# Side-chain swaps in an antibody Fv against a HicB family protein

The target was a bacterial HicB family protein with this sequence: MGNYDKYTYKTIWSEEDQEFVGLCEEFPSLSYLNPDRHQAYEGIVNLAKDVILDLKSTDEPIPKPHYLDRLHQLTS

The starting Fv, with VH and VL each numbered sequentially along the chain, was: VH: EVQLVESGAEVKKPGSSVKVSCKASGYTFTDYAIHWVRQAPGQGLEWMGGIIPIYDTAYYAQKFQGRVTITADESTSTAYMELSSLRSEDTAVYYCARDGESIPGIMEVWGQGTTVTVSS VL: QSALTQPASVSGSLGQSVTISCTGTSSDVGKLYYLSWYQQHPGKAPNLMIYETKRASGVSNRFSGSKSGNTASLTISGLQAEDEADYYCSSMIKYMYRVFGGGTKLTVL

Predicted structure:
Amino acid sequence: MGNYDKYTYKTIWSEEDQEFVGLCEEFPSLSYLNPDRHQAYEGIVNLAKDVILDLKSTDEPIPKPHYLDRLHQLTS
Amino acid sequence: EVQLVESGAEVKKPGSSVKVSCKASGYTFTDYAIHWVRQAPGQGLEWMGGIIPIYDTAYYAQKFQGRVTITADESTSTAYMELSSLRSEDTAVYYCARDGESIPGIMEVWGQGTTVTVSS
Amino acid sequence: QSALTQPASVSGSLGQSVTISCTGTSSDVGKLYYLSWYQQHPGKAPNLMIYETKRASGVSNRFSGSKSGNTASLTISGLQAEDEADYYCSSMIKYMYRVFGGGTKLTVL
């Protein structure tokens, strides 16, 4: 489904929250917390997918995957 | 420490424009969204819009679409909110707020507020 | 008129508990994404108290949050005089777009 599979995701540990935080580089204002690292990762991926569907439904721009920027750097 | 410092109080006439600044310090300005929230006297909080500085992308509440412009200047770590065609109903305190550090999507850090009074 | 519904006011006596509700009334806000609670004393900026169900740094454990379905609750136990303030819930309705509840004035008797 679209670009969400090509987005850059990560999980970090939050000592304050005692949970993992799922993050997406292309959506700086999104996060998903879970005590289980795998579920935090799956959670942010699913949230990004839902956000893309919402943006498409209102004909708003979808961010380009960041890997495309890194590819340009390699080919320069 | 992380701070958001807003510009000083303004008194404006109906039909004019106001531009409020929000100077950020203590963090990497481009990493976090900035939101603008206003509060009329005796009323609740109302989200106006926000900006993602690294993409220079602004989002606006439908109520303010066409009257509000939100911008960011990376070189001065400052966000701006400009509201045009002012009416008496725009008399309010205007806050800027930053997304949370560990939890993007919440408004963790707030400016002190800028009072804008619209009167004849 | 807000898509997040809060009671206009609640009251409680010193040392007692109160609960403030926040209910999403449409599909946009019914999931309560990034549900957060803010306290505001007169003349001051809002202050983040709860995000999702967790306390923000420095917030007393007398404050707790929960959510279930389209309703979130802020509970304040052991009421103290300084808890008298306005309380707002907020949620994301789509990427970047936030909505606030109408606010609840807490009076400590």

All structures and binding outcomes described here were predicted by computation, and none came from an assay.

## Round 1: VH G100K

With VH G100K in the binder, predicted binding to the target went up. The glycine, in CDR-H3, had made no steady contact, whereas the lysine formed salt bridges with target E16 and D17. Nearby, VH S102 came to rest against target V21, and VL K54 traded packing against target D17 for a salt bridge.

There were apparent costs: VH E101 now lay near the like-charged target E16, and hydrogen bonds from VH Y55 to target H66 and from VH D99 to target S29 disappeared. Placing a positive charge beside an acidic loop probably outweighed them. This variant became the parent sequence, the design to which further swaps were applied.

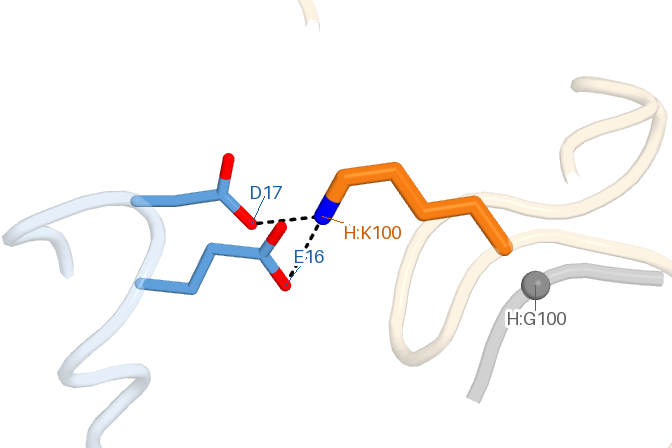
VH G100K beside target E16 and D17, with the old residue in gray, the new side chain in orange and target residues in blue. These views use one predicted model apiece and draw its polar contacts as dashes; a bond that most other predictions lack is treated as absent in the text.

## Round 2: VL Y95L

For the VL Y95L variant, predicted affinity declined sharply. The CDR-L3 tyrosine had packed against target F27, S29, L30 and V51 while hydrogen bonding to the S29 backbone. With leucine, the complex could not be modelled with confidence. Leucine is hydrophobic but has neither a flat ring nor a hydroxyl, so either loss could have mattered. The parent sequence was kept.

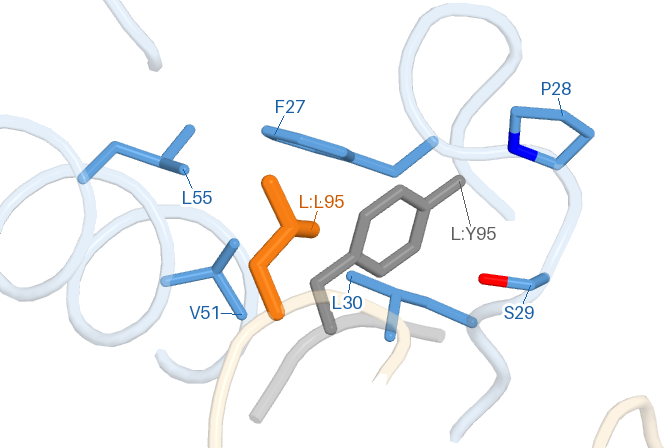
VL Y95L with target F27, S29, L30 and V51 among the surrounding residues.

## Round 3: VH Y55F

When VH Y55F was introduced, the modelled complex was about as tight as before. In CDR-H2, the tyrosine had hydrogen bonded to the backbone of target E25 and lain against target P28 and H66. Phenylalanine kept only the P28 contact, while elsewhere VL K31 gained a salt bridge with target D50. The hydroxyl seemed to bring little net benefit, and the swap was not carried forward.

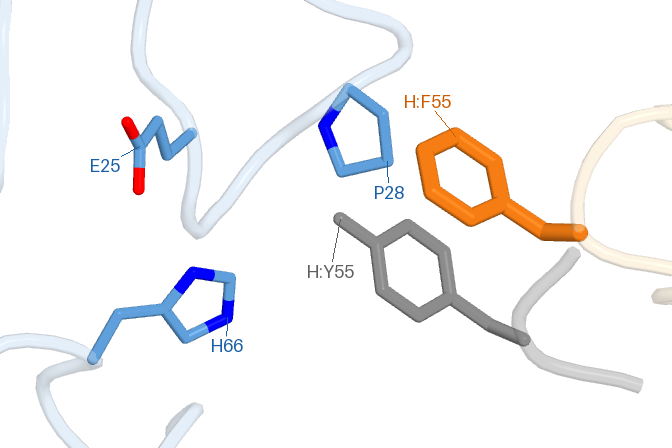
VH Y55F near target E25, P28 and H66.

## Round 4: VH Y55A

Making VH Y55A raised predicted binding. Alanine gave up the contacts with target E25, P28 and H66 and made no lasting ones of its own, and VL K54 lost its salt bridge with target D17. The contacts therefore did not explain the gain. Since phenylalanine had been neutral, one possibility was that an aromatic ring here cost more in crowding than it returned in packing. VH Y55A joined VH G100K in the parent sequence.

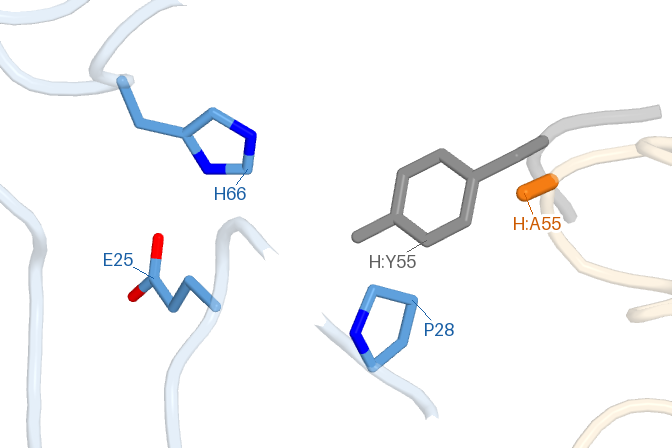
VH Y55A near target E25, P28 and H66.

## Round 5: VL Y33F+I93L

For the VL Y33F+I93L variant, computed affinity held roughly steady. In CDR-L1, phenylalanine preserved the packing against target L47 but could not supply the tyrosine's hydrogen bond to target D50. In CDR-L3, isoleucine had only grazed target D54, and leucine made no steady contact. VL M92 also lost its packing against target L30.

These interactions appeared dispensable, although opposing effects of the paired swaps could have cancelled. Neither swap was retained.

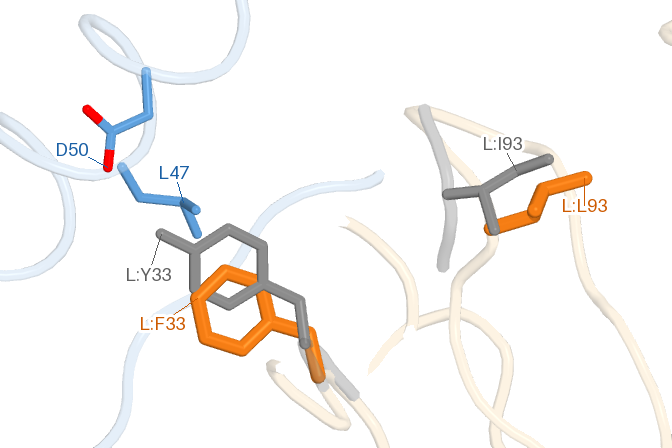
VL Y33F+I93L with target L47 and D50.

## Round 6: VL K94R

When VL K94R was introduced, the predicted strength of the complex was essentially no different. The CDR-L3 lysine had both packed against target E60 and formed a salt bridge with it. Arginine kept the bridge without the packing, and VL M92 eased away from target L30. Either positive side chain seemed able to serve this glutamate. The parent sequence kept its lysine.

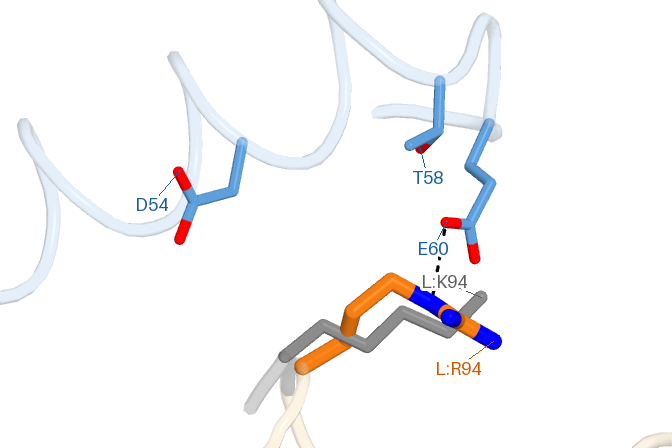
VL K94R beside target D54, T58 and E60.

## Round 7: VL K94H

With VL K94H in place, predicted binding went down. The salt bridge with target E60 was gone, and histidine only brushed target D54, T58 and E60. Histidine is shorter than lysine or arginine and mostly uncharged at neutral pH. Together with the previous round, this suggested that the position needed a positive charge on a long side chain. The swap was discarded.

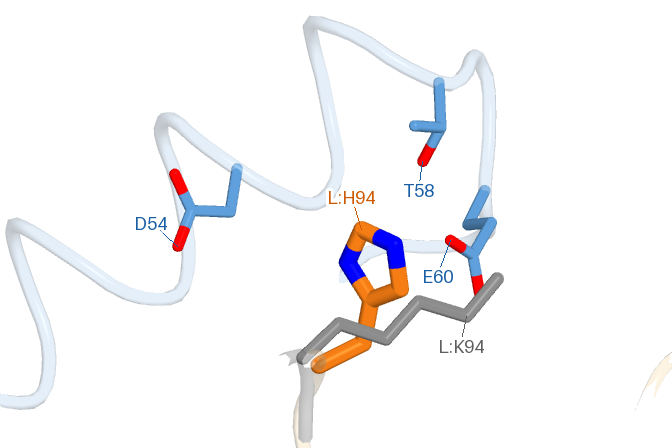
VL K94H beside target D54, T58 and E60.

## Round 8: VL K54R

For the VL K54R variant, predicted affinity declined. The CDR-L2 lysine had combined a salt bridge to target E19 with a hydrogen bond to the backbone of target D17. Arginine retained only the salt bridge, while elsewhere VL M96 gained packing against target S29.

The exchange tolerated at VL 94 was thus unfavorable here, perhaps because lysine's compact ammonium group fitted between these partners better than a broad guanidinium group. The parent sequence was unchanged.

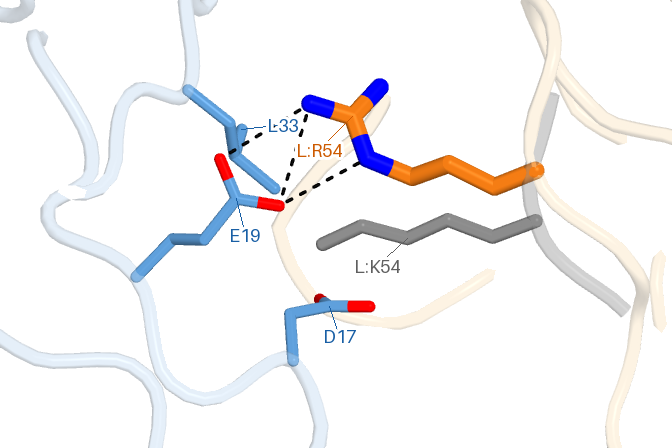
VL K54R with target D17, E19 and L33.

## Round 9: VL Y95N

When VL Y95N was introduced, the complex was predicted to be far weaker. No reliable bound arrangement emerged, so no new contacts could be assigned. Asparagine can form hydrogen bonds, but it was probably too short and polar to span target F27, L30 and V51 and reach the S29 backbone as tyrosine had. The tyrosine stayed.

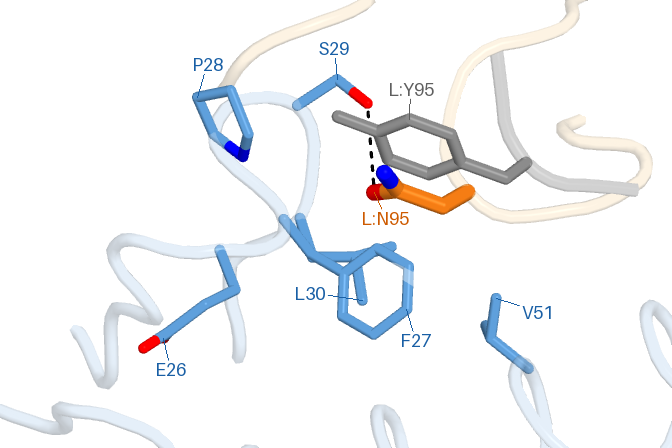
VL Y95N with the target segment from E26 to L30 and target V51.

## Round 10: VL Y34I

Making VL Y34I lowered predicted binding greatly. This CDR-L1 tyrosine had rested against target L30 and hydrogen bonded to the backbone of target S31. Isoleucine still touched L30 but had no hydroxyl for that bond. CDR-H3 was affected as well: VH S102 lost its packing against target V21, and VH P104 against target L30. The tyrosine may therefore have helped to seat the target against both chains. The swap was not kept.

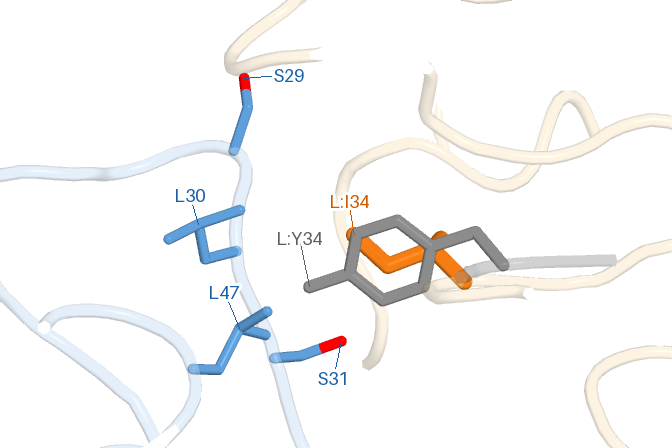
VL Y34I beside target S29, L30, S31 and L47.

## Round 11: VH S102M

For the VH S102M variant, modelled affinity declined. The CDR-H3 serine had touched target V21 and used its own backbone to hydrogen bond with target S31. Methionine reached target I12 but lost those interactions, and VL M92 no longer packed against target L30. The flexible side chain may have gained its new contact by pulling the loop's backbone out of position. The parent sequence stood.

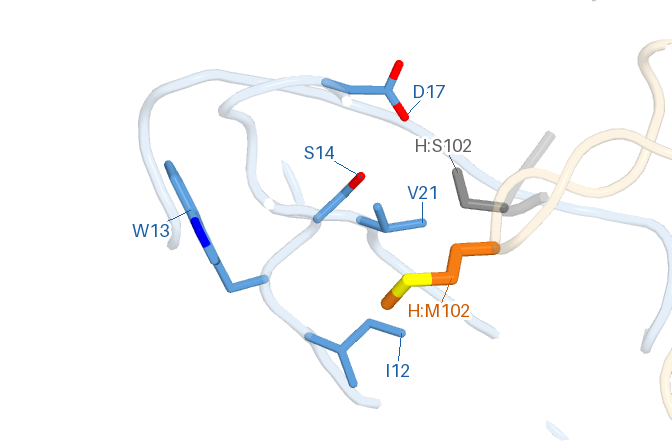
VH S102M with target I12, W13, S14, D17 and V21.

## Round 12: VH S102F + VL Y33R

When VH S102F + VL Y33R was introduced, the predicted complex was tighter. Phenylalanine spread across the target strand residues I12, S14 and V21 and, unlike methionine, preserved the backbone hydrogen bond to target S31. At the target helix, arginine kept the packing against L47 and replaced the tyrosine's hydrogen bond to D50 with salt bridges to D50 and D54. VL K31 also paired with target D54, while packing was lost between VL M92 and target L30 and between VL K94 and target E60.

Both swaps made chemical sense, one laying a ring on a largely nonpolar patch and the other bringing a positive charge to an acidic helix face. Their contributions could not be separated, and both entered the parent sequence.

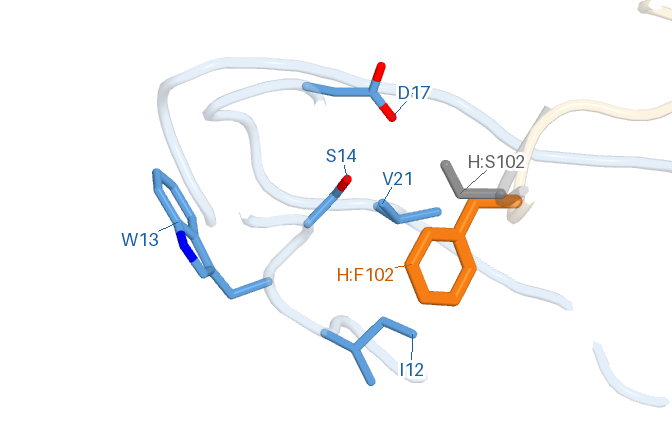
VH S102F with target I12, W13, S14, D17 and V21.

## Round 13: VH P104Q + VL M96T

With VH P104Q + VL M96T in the binder, predicted binding fell steeply. The CDR-H3 proline had packed against target S29 and L30, and the CDR-L3 methionine against target S29. The variant could not be placed confidently on the target. More polar side chains may have suited this close packing poorly, and removing proline may have loosened CDR-H3, but neither swap could be blamed alone. Both were dropped.

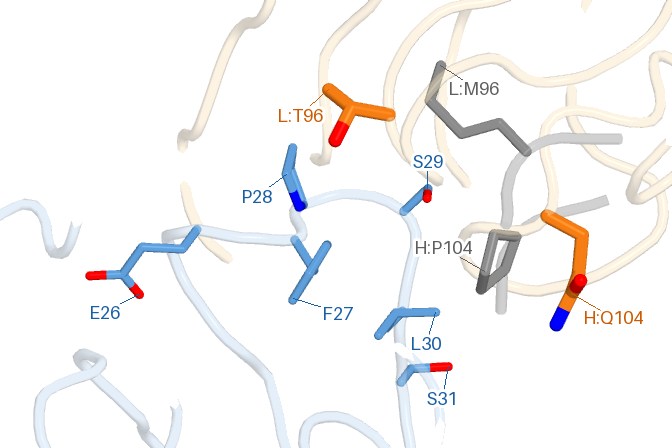
VH P104Q + VL M96T along the target loop from E26 to S31.

## Round 14: VH F102L + VL M92E

For the VH F102L + VL M92E variant, expected affinity declined. Leucine kept the contacts with target I12 and V21 and the backbone hydrogen bond to target S31, but no longer reached target S14. In CDR-L3, methionine had made only glancing contact with target L30, and glutamate made none that lasted. The salt bridge from VL K31 to target D54 also disappeared.

Reduced packing, added negative charge facing an acidic target, or both could have been responsible. The parent sequence was retained.

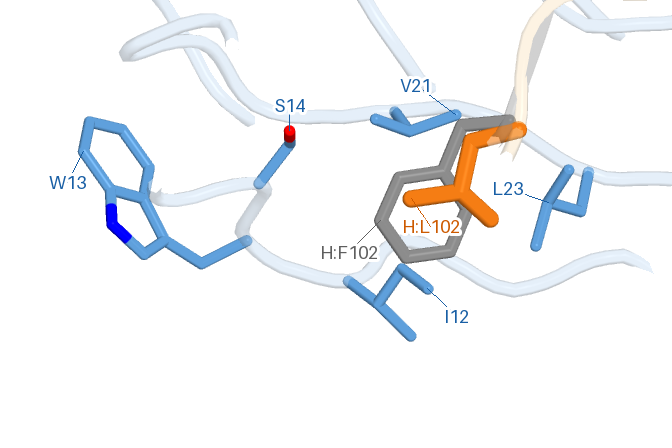
VH F102L with target I12, W13, S14, V21 and L23.

## Round 15: VL Y95F

When VL Y95F was introduced, the modelled complex was far weaker. The ring still touched target F27 and V51, but it exchanged packing against target S29 and L30 for contact with target L55. The tyrosine's hydrogen bond to the S29 backbone was lost, although phenylalanine's own backbone bonded to S29 and VL M92 regained packing against L30.

Only a hydroxyl had been removed, which suggested that this group anchored the ring against the target loop. The same deletion had been neutral at VH 55, showing how much its value depended on the setting. The swap was rejected.

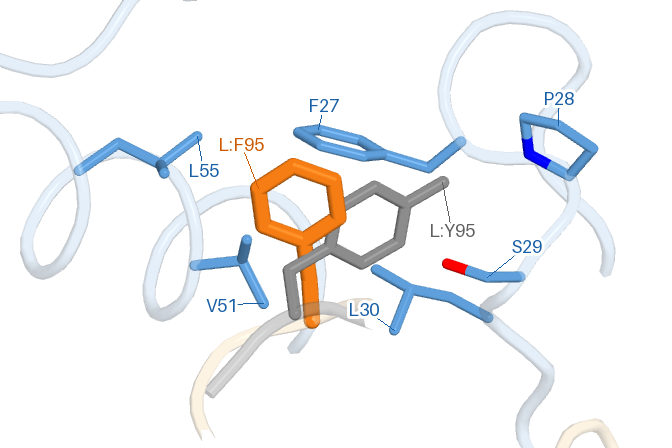
VL Y95F among target F27, P28, S29, L30, V51 and L55.

## Round 16: VH F102L + VL Y34D

Making VH F102L + VL Y34D sent predicted binding far down. The model gave no dependable arrangement of the complex. The leucine had been compatible with a bound structure in round 14, so suspicion fell mainly on the aspartate, though it was not tested alone. A short, negative side chain was unlikely to reproduce the tyrosine's packing against target L30 or its hydrogen bond to the target S31 backbone. Neither swap was carried forward.

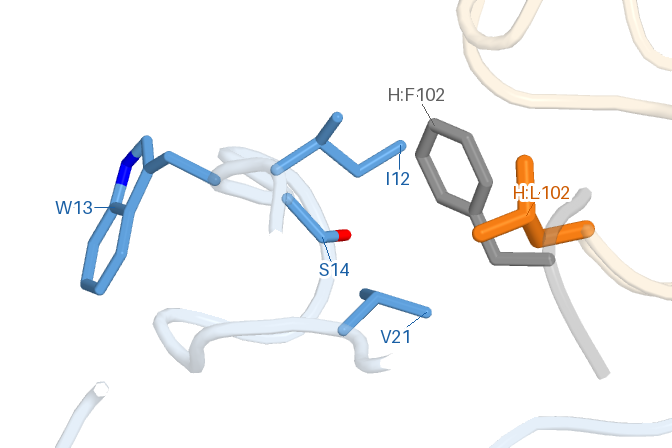
VH F102L beside target I12, W13, S14 and V21.

## Round 17: VH F102N

For the VH F102N variant, predicted affinity declined sharply. Asparagine kept the contact with target V21 and the backbone hydrogen bond to target S31 but lost the packing against target I12 and S14. Because VL R33 was unchanged, this swap showed that the side chain at VH 102 mattered in its own right. A small polar amide was probably a poor substitute for a ring covering the strand surface. Phenylalanine remained in the parent sequence.

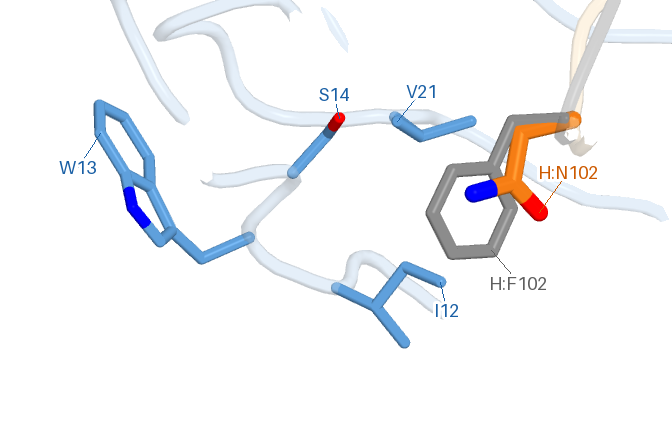
VH F102N beside target I12, W13, S14 and V21.

## Round 18: VL K31F+Y95N

When VL K31F+Y95N was introduced, the complex was computed to be much weaker. In CDR-L1, phenylalanine gave up the lysine's salt bridge with target D54 and found no steady partner. Asparagine touched only target L55, abandoning the tyrosine's packing and its hydrogen bond to the target S29 backbone. VL K94 lost its salt bridge with target E60, while VH I52 gained contact with target S29.

VL Y95N had been very damaging alone and could have accounted for this result, leaving the cost of VL K31F uncertain. Both swaps were discarded.

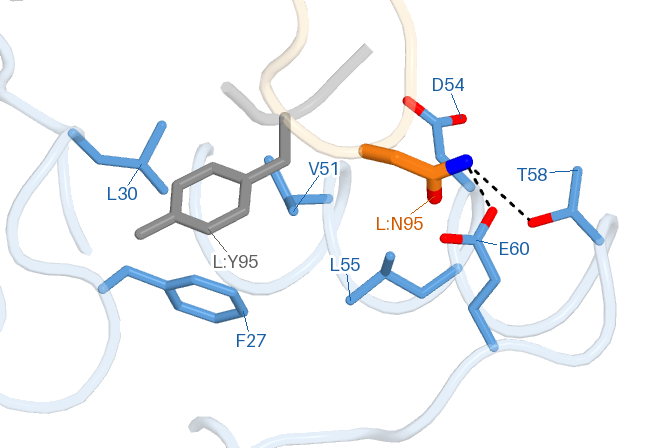
VL Y95N with target F27, L30, V51, L55 and E60 among the surrounding residues.

## The best design and what the target favored

The best design carried VH Y55A+G100K+S102F and VL Y33R, and it was predicted to bind far better than the starting Fv. Its sequence was: VH: EVQLVESGAEVKKPGSSVKVSCKASGYTFTDYAIHWVRQAPGQGLEWMGGIIPIADTAYYAQKFQGRVTITADESTSTAYMELSSLRSEDTAVYYCARDKEFIPGIMEVWGQGTTVTVSS VL: QSALTQPASVSGSLGQSVTISCTGTSSDVGKLRYLSWYQQHPGKAPNLMIYETKRASGVSNRFSGSKSGNTASLTISGLQAEDEADYYCSSMIKYMYRVFGGGTKLTVL

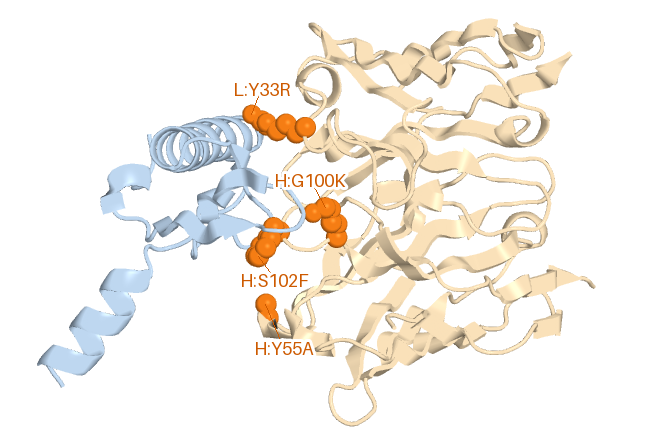
The whole final complex, with the target in pale blue, the binder in pale orange and side chains that differ from the start as orange spheres.

The final interface was modelled with confidence and centered on the target loop from F27 to S31. There the predictions favored tyrosines at VL 34 and VL 95, each combining ring packing with a hydrogen bond to the target backbone. VH P104 and VL M96 lay against the same loop and were poorly replaced as a pair. Over target I12, S14 and V21, the preferred residue at VH 102 was phenylalanine, which covered the strands while keeping its backbone bond to target S31.

Around this center, the predictions favored positive side chains facing the target's acids: VH K100 at E16 and D17, VL K54 at E19, and lysine or arginine at VL 94 for E60. VL R33 fitted that pattern at target D50 and D54, although its benefit was never isolated. At VH 55, alanine was preferred to an aromatic ring despite making less contact.

The predictions argued against replacing either central tyrosine, even with phenylalanine at VL 95. They also disfavored methionine or asparagine at VH 102, histidine at VL 94 and arginine at VL 54, where preserving the charge was not enough.